The binder covered a largely helical surface on a spore coat protein from Aneurinibacillus, where exposed aliphatic and aromatic side chains flanked a polar centre.

Target sequence: MPVTDKQIAEELLAHEKMMVMAYAQTITETSCPELSQGFQQLLNHSIQNVAEVAQVMTASGWTAPRYALPDEIGQVATQASQANRNLQQVVTAWQAAEASSAHTEAKQQAGQ

Starting binder sequence: MPPKSARNEILEAIIEVFEEQMEELKELLKEFEDDPEMQKILEIMLKGYQKKFREVKKLKKKI

Folding the sequences together gives this model.
């Protein structure tokens, strides 16, 4: 079945909404002020993208279908999962590096 | 605060994710060149990723 332009737009919108959730998770979990502030800017840009895309979809009459074809649902889920997983891996690595730095500092304070 | 080399690697990975997304959006712009609604949506998304790309590069310089 061919994928419609509407269904591609819905996939892009869903992907951006998932990115917003990932940024919010990072903001609430990091102790690094610069990382938190940077991700707040990413969050703001993605929220604006969602709002603007939704306005175009509404103006185009593309807001109605809740169901895509099964193959297209799979494509949205796969693409969104991969992008989210990539970002989560990066955030997890950052958090591990923060924890390692804190552990090293505590070890030095405890002495020899 | 993570060591500078680890911070740079993490932020470079994010930059690569955004570069890949921008390339995909440019390919979609070519694919849907005769679809004015898709062009609007794709341009919004591409501009948004360009802004995010600049923000991550700025963050990398701060850190």

The 63-residue minibinder had two helices. The first lay against target Phe39, Val90 and Trp94, while the second ran from target Trp62 past Glu16 and His45 to Leu35. All structures were predicted, and each binding outcome was computed from the modelled interface rather than measured. Each trial mutated the incumbent, the best binder up to that point.

## Trial 1: positions 21 and 45

Gln21 to Asn with Met45 to Tyr made predicted binding far weaker. Binder Gln21 had only grazed the target, whereas Met45 had rested against target Glu16 and Val53. A rigid ring may have fitted poorly where a flexible chain had been, but the variant could not be placed reliably, and the two mutations were not separated.

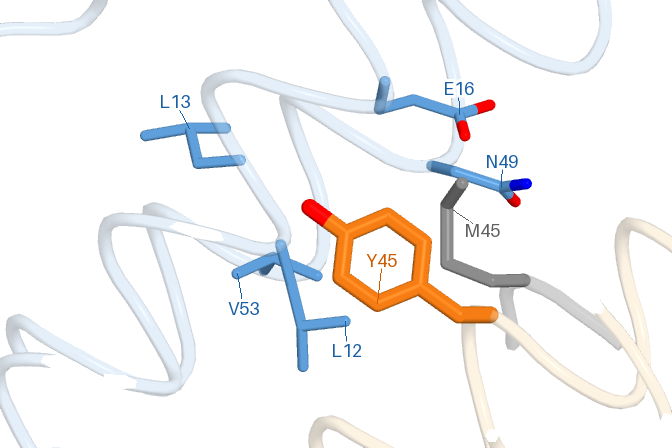
Met45 to Tyr near target Leu12, Glu16 and Val53, with the old side chain gray, the new one orange and target residues blue. Each close-up shows one of several predicted models, with close polar atoms joined by dashes; the description keeps to bonds found in a majority of the models.

## Trial 2: positions 17 and 38

With Val17 to Phe and Met38 to Leu, the modelled interaction got stronger. Binder Val17 had scarcely reached target Asn86, but the larger ring met Met19 and Ala83, plausibly burying more nonpolar surface. Binder Leu38 kept target Asp5 and Ile8 and exchanged Trp62 for Ala9. Elsewhere, binder Met45 gained target Leu12, while binder Tyr49 lost its hydrogen bond to target Glu16. Both mutations were carried forward.

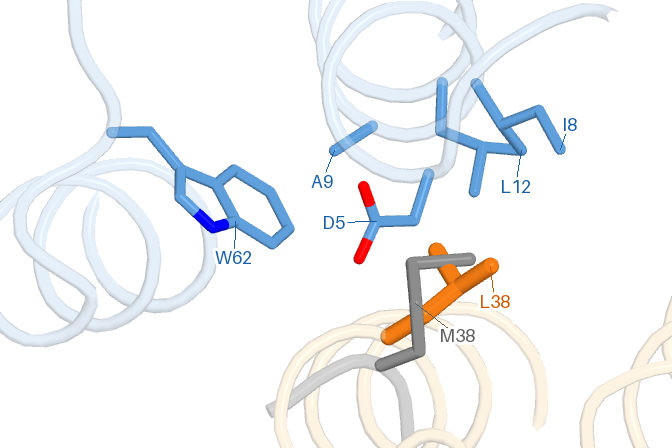
Met38 to Leu beside target Asp5, Ile8, Ala9 and Trp62.

## Trial 3: positions 10, 44 and 59

Ile10 to Leu, Ile44 to Met and Leu59 to Asp together scored far below the incumbent. All three original side chains had touched the target, and no dependable pose emerged for their replacements. Aspartate was the chief suspect, since it put a negative charge where leucine had nestled among target Glu34, Leu35, Gly38 and Phe39, a mostly nonpolar patch with an acidic edge.

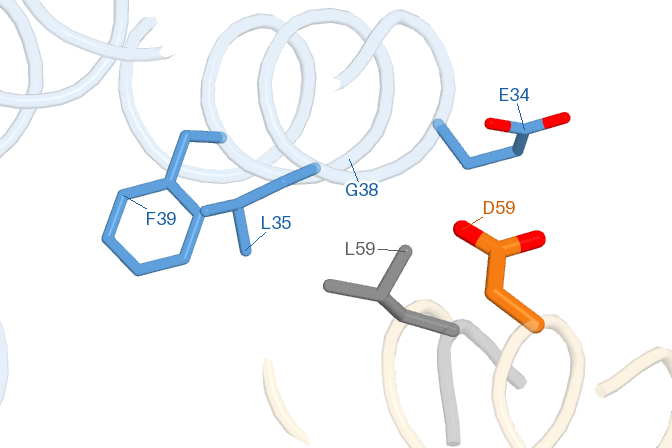
Leu59 to Asp, laid onto the earlier pose, beside target Glu34, Leu35, Gly38 and Phe39.

## Trial 4: positions 38 and 40

Leu38 to Met and Lys40 to Val left predicted binding about the same. The restored methionine regained target Trp62, and valine touched target Val56 as lysine had. This hinted that binder Phe17 had mattered more than Leu38 in trial 2, although the accompanying valine clouded the comparison. Neither mutation was kept.

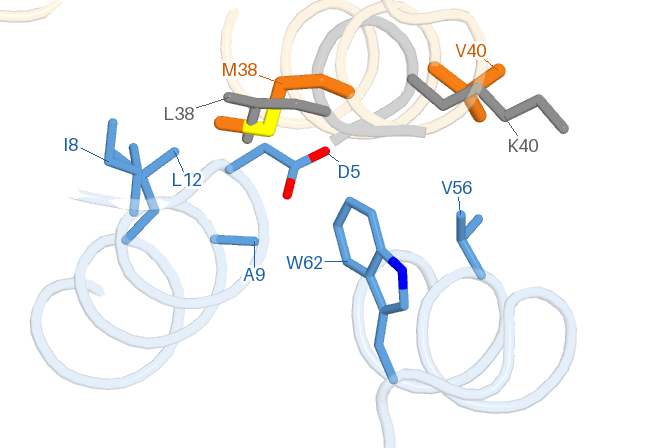
Leu38 to Met and Lys40 to Val, with target Asp5, Ile8, Val56 and Trp62.

## Trial 5: positions 1 and 59

Met1 to Ala plus Leu59 to Ile was predicted to weaken binding greatly. Binder Met1 had hardly engaged the target, and alanine made a backbone hydrogen bond to target Ser101. Isoleucine kept target Gly38 and Phe39 but lost Glu34 and Leu35, while binder Met45 came off target Val53. Branching nearer the backbone may have spoiled the fit at position 59, though that change was not tested alone.

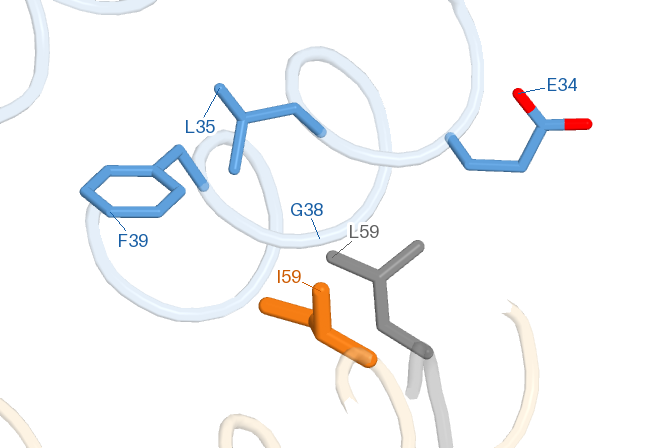
Leu59 to Ile beside target Glu34, Leu35, Gly38 and Phe39.

## Trial 6: positions 11, 40 and 55

Leu11 to Tyr, Lys40 to Ser and Glu55 to Gln were expected to hurt badly. The original residues had contacted target Trp94, Val56 and Gln41, respectively. Tyrosine might have crowded the first site and serine fallen short of the second, but the predicted complex was too uncertain to tell.

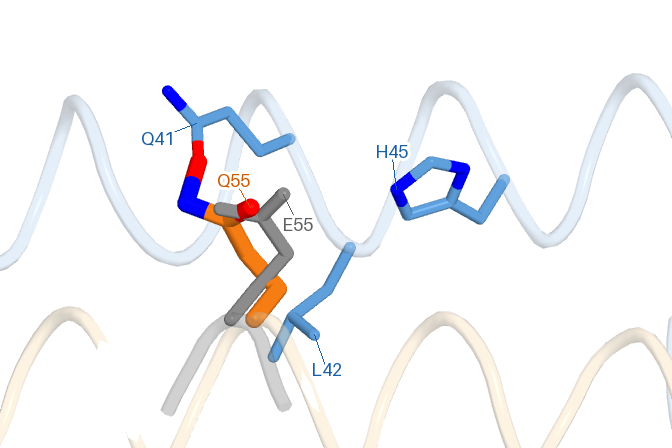
Glu55 to Gln near target Gln41, Leu42 and His45.

## Trial 7: positions 24 and 41

After Glu24 to Asn and Ile41 to Met, the modelled interaction got much weaker. Asparagine gave up a marginal contact with target Gln79. Methionine retained target Val53, Val56 and Trp62 and added Ala9 and Met57, while distant binder Leu59 lost target Phe39. The local contacts did not explain so large a drop; the longer side chain may have shifted how the helix sat.

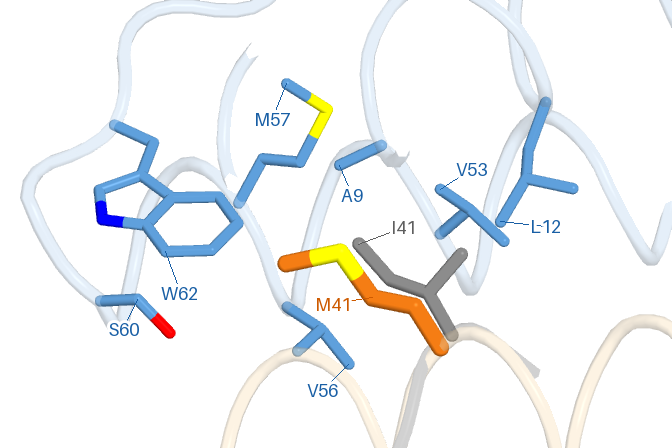
Ile41 to Met among target Ala9, Val53, Val56, Met57 and Trp62.

## Trial 8: positions 10 and 21

Ile10 to Leu with Gln21 to Trp scored about level with the incumbent. Tryptophan lay against target Leu12 and His15, where glutamine had only brushed the histidine. Leucine held target Trp94 but let go of Val90 and Ala93, and binder Pro2 and Arg7 both left target Trp94. Gains and losses may have cancelled, and the incumbent stayed.

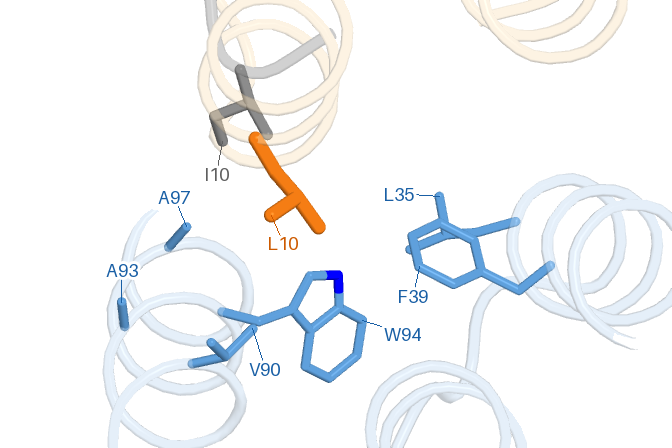
Ile10 to Leu near target Phe39, Val90, Ala93 and Trp94.

## Trial 9: positions 45 and 59

Met45 to Lys and Leu59 to Tyr gave far weaker predicted binding, with no trustworthy placement of the binder. Lysine might have paired with target Glu16, but methionine had also covered target Leu12 and Val53, poor neighbours for a charge. Tyrosine may have been too bulky for leucine's seat over target Gly38. Either could have caused the loss.

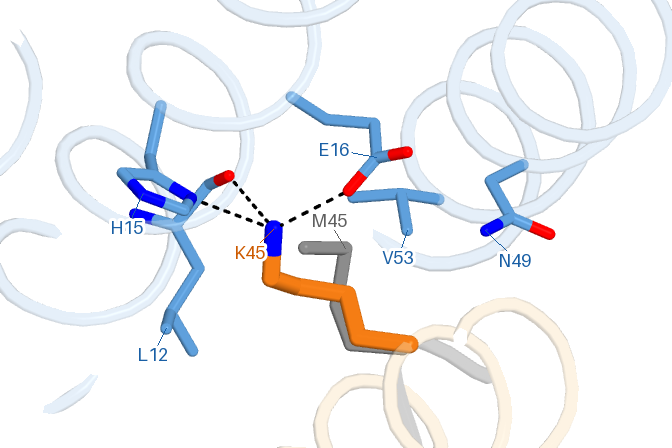
Met45 to Lys near target Leu12, Glu16 and Val53.

## Trial 10: positions 48 and 63

The variant carrying Gly48 to Leu and Ile63 to Tyr scored far below the incumbent. Binder Gly48 had faced target Asn49 with little contact, and the terminal isoleucine had leaned on target Glu34 and Trp94. Both replacements added bulk, so crowding was plausible, but there was no reliable pose in which to check.

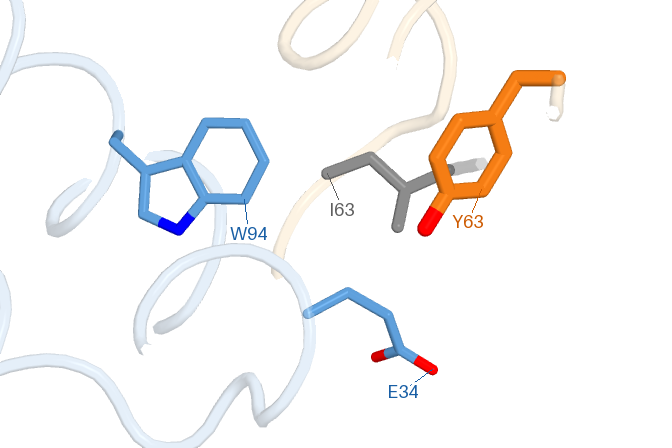
Ile63 to Tyr, laid onto the earlier pose, with target Glu34 and Trp94.

## Trial 11: positions 3, 10 and 37

Pro3 to Glu, Ile10 to Leu and Glu37 to Thr were predicted to strengthen binding, and all three were kept. Binder Glu37 had simply rested on target Ser60 and Trp62; threonine preserved the tryptophan contact and hydrogen-bonded to the serine, a natural role for a short hydroxyl side chain. Binder Glu3 and Leu10 touched the target only lightly, while binder Tyr49 recovered its hydrogen bond to target Glu16. Threonine offered a tidy explanation, but its share was not isolated.

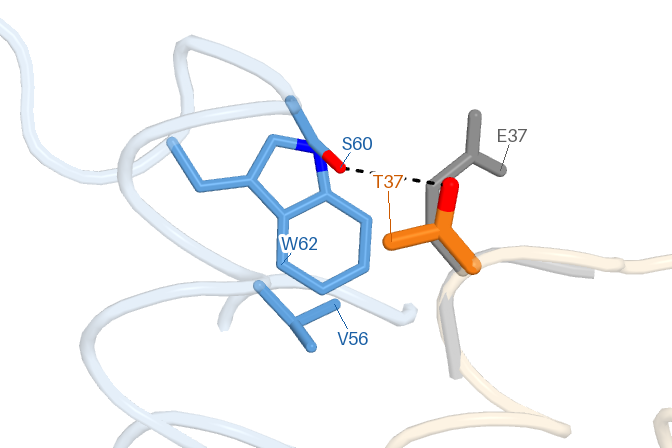
Glu37 to Thr beside target Val56, Ser60 and Trp62.

## Trial 12: positions 17 and 48

Phe17 to Leu with Gly48 to Ala was expected to hurt. The ring had spanned target His15 and Met19, whereas leucine reached only Met19, and binder Ile14 lost target Phe39. Alanine did gain contact with target Asn49. Reduced coverage by the first helix may have outweighed that gain.

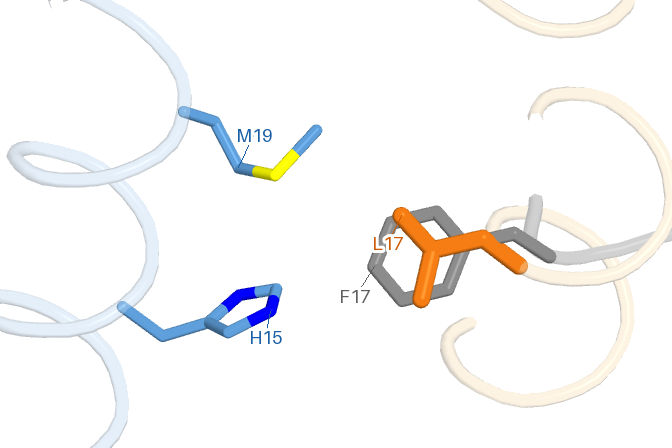
Phe17 to Leu near target His15 and Met19.

## Trial 13: positions 32 and 52

With Phe32 to Tyr and Lys52 to Ile, predicted binding was much weaker. Either ring at position 32 contacted target Ile8. Lysine, however, had formed a salt bridge to target Glu16 and a hydrogen bond to Ser46 while lying along Leu42 and His45. Isoleucine retained only the histidine contact, making the loss of this polar anchor the likelier cause.

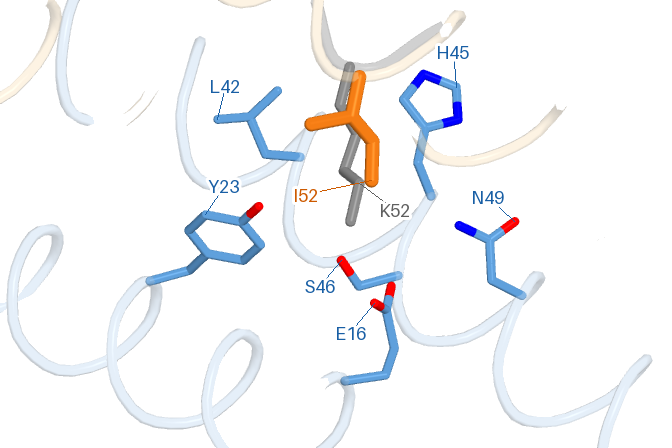
Lys52 to Ile among target Glu16, Leu42, His45 and Ser46.

## Trial 14: positions 52 and 56

Lys52 to Arg and Val56 to Ile weakened the modelled interaction. Arginine preserved the links to target Glu16 and Ser46, but binder Tyr49 lost its own hydrogen bond to that glutamate. Isoleucine only skimmed target Leu42, where valine had sat closely, and binder Phe18 lost that contact too. The larger side chains may have disturbed their neighbours despite conserving the chemistry.

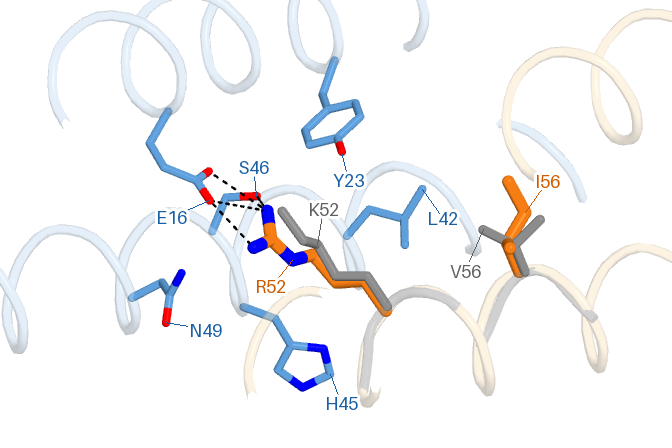
Lys52 to Arg and Val56 to Ile, with the old binder laid onto the new pose, near target Glu16, Leu42 and Ser46.

## Trial 15: positions 7 and 48

Arg7 to Asn and Gly48 to Asn scored above the incumbent and were carried forward. Binder Asn7 kept target Leu35 but lost Cys32. Where glycine had offered almost nothing, binder Asn48 met target Asn49 and hydrogen-bonded to the backbone of target His45, suggesting that a small amide suited this polar stretch. Binder Glu3 also gained a hydrogen bond to target Ser31, so either mutation could have contributed.

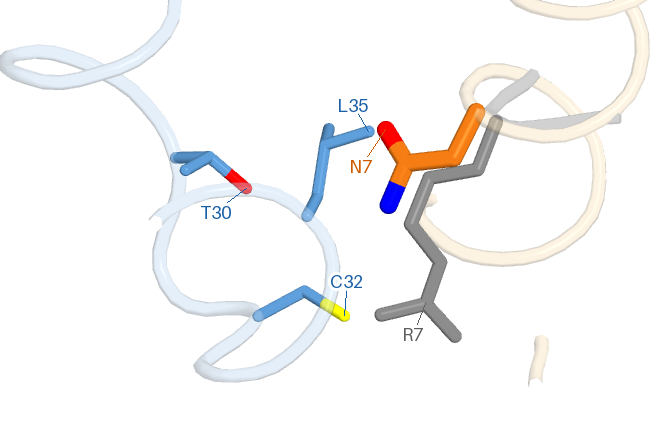
Arg7 to Asn, with the old binder laid onto the new pose, near target Thr30, Cys32 and Leu35.

## Trial 16: positions 6 and 17

Ala6 to Gly and Phe17 to Trp made little difference to predicted binding and were not kept. Glycine gave up only faint contacts with target Ala97 and Ser101. Phenylalanine had by now engaged target Met19, Asn86 and Val90, while tryptophan held Met19 alone. An aromatic ring on that methionine may have been what counted.

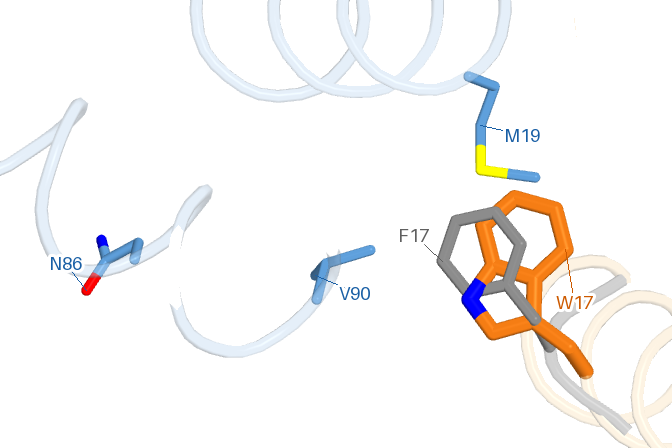
Phe17 to Trp beside target Met19, Asn86 and Val90.

## Trial 17: positions 18 and 40

Phe18 to Tyr with Lys40 to Glu scored on a par with the incumbent, which stayed. Tyrosine turned a glancing contact with target Tyr23 into a hydrogen bond, perhaps only repaying the cost of taking its hydroxyl out of water. Glutamate touched target Val56 as lysine had, suggesting that charge mattered little there.

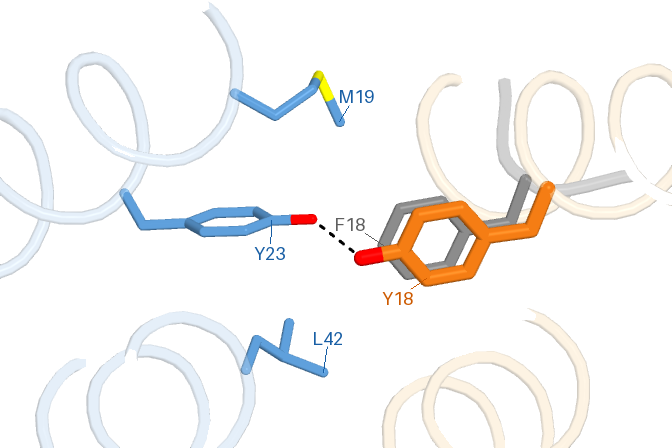
Phe18 to Tyr near target Met19, Tyr23 and Leu42.

## Trial 18: positions 14 and 55

Ile14 to Leu and Glu55 to Val left the modelled interaction essentially unchanged. Leucine kept target Phe39 but lost Trp94. Valine traded glutamate's hydrogen bond with target His45 for contact with target Gly38, Gln41 and Leu42. The new packing may have offset the losses, and neither mutation was retained.

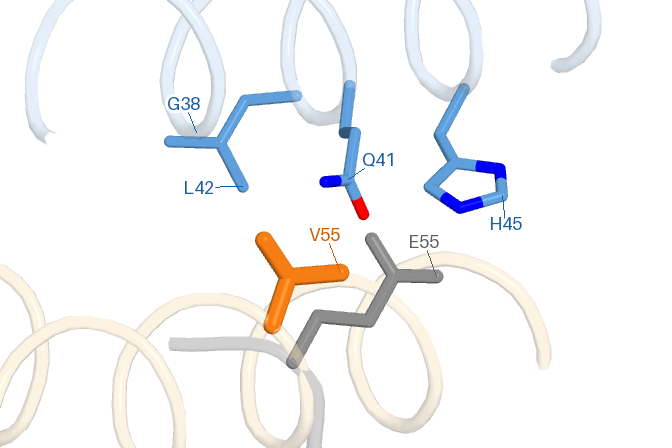
Glu55 to Val among target Gly38, Gln41, Leu42 and His45.

## The final design and the target's preferences

The best design came from trial 15, and its predicted binding was far stronger than the starting binder's, with a confidently modelled interface. It carried Pro3 to Glu, Arg7 to Asn, Ile10 to Leu, Val17 to Phe, Glu37 to Thr, Met38 to Leu and Gly48 to Asn.

Final binder sequence: MPEKSANNELLEAIIEFFEEQMEELKELLKEFEDDPTLQKILEIMLKNYQKKFREVKKLKKKI

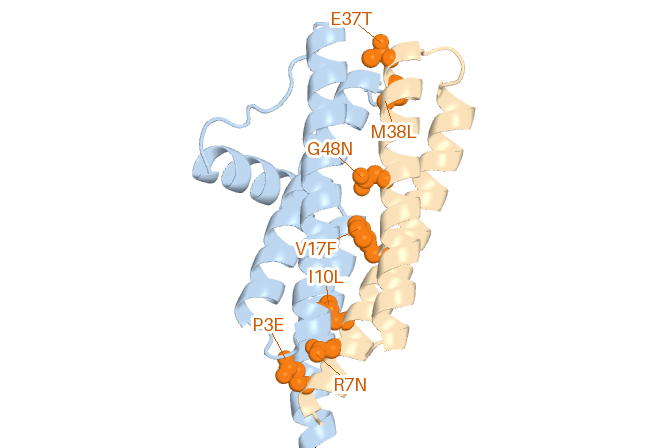
The whole final complex, with the target pale blue, the binder pale orange and the side chains that differ from the start as orange spheres.

Because mutations always came in groups, the preferences at single positions remained inferences. The predictions favored closely fitted nonpolar side chains along the binder's second helix: Ile41 against target Val53, Val56 and Trp62; Met45 against target Leu12 and Val53; and Leu59 against target Leu35, Gly38 and Phe39. On the first helix, they favored an aromatic ring at position 17 over target Met19, with aliphatic residues at 10, 11 and 14 covering target Leu35, Phe39 and Trp94.

At the polar centre, the favored arrangement had binder Lys52 bridging target Glu16 and Ser46, binder Tyr49 bonding to the same glutamate, and binder Asn48 reaching the backbone of target His45. At the rim, binder Thr37 supplied a short polar partner for target Ser60. Binder positions 18, 21, 38, 40 and 55 each tolerated at least one alternative.

The predictions argued against a charge or an aromatic ring at binder positions 45 and 59, a large hydrophobic residue at 48, and removal of the positive charge at 52. Even conservative changes, such as methionine at 41 or isoleucine at 59, accompanied large predicted losses, so the nonpolar sites appeared to need the matching shape as much as the matching chemistry.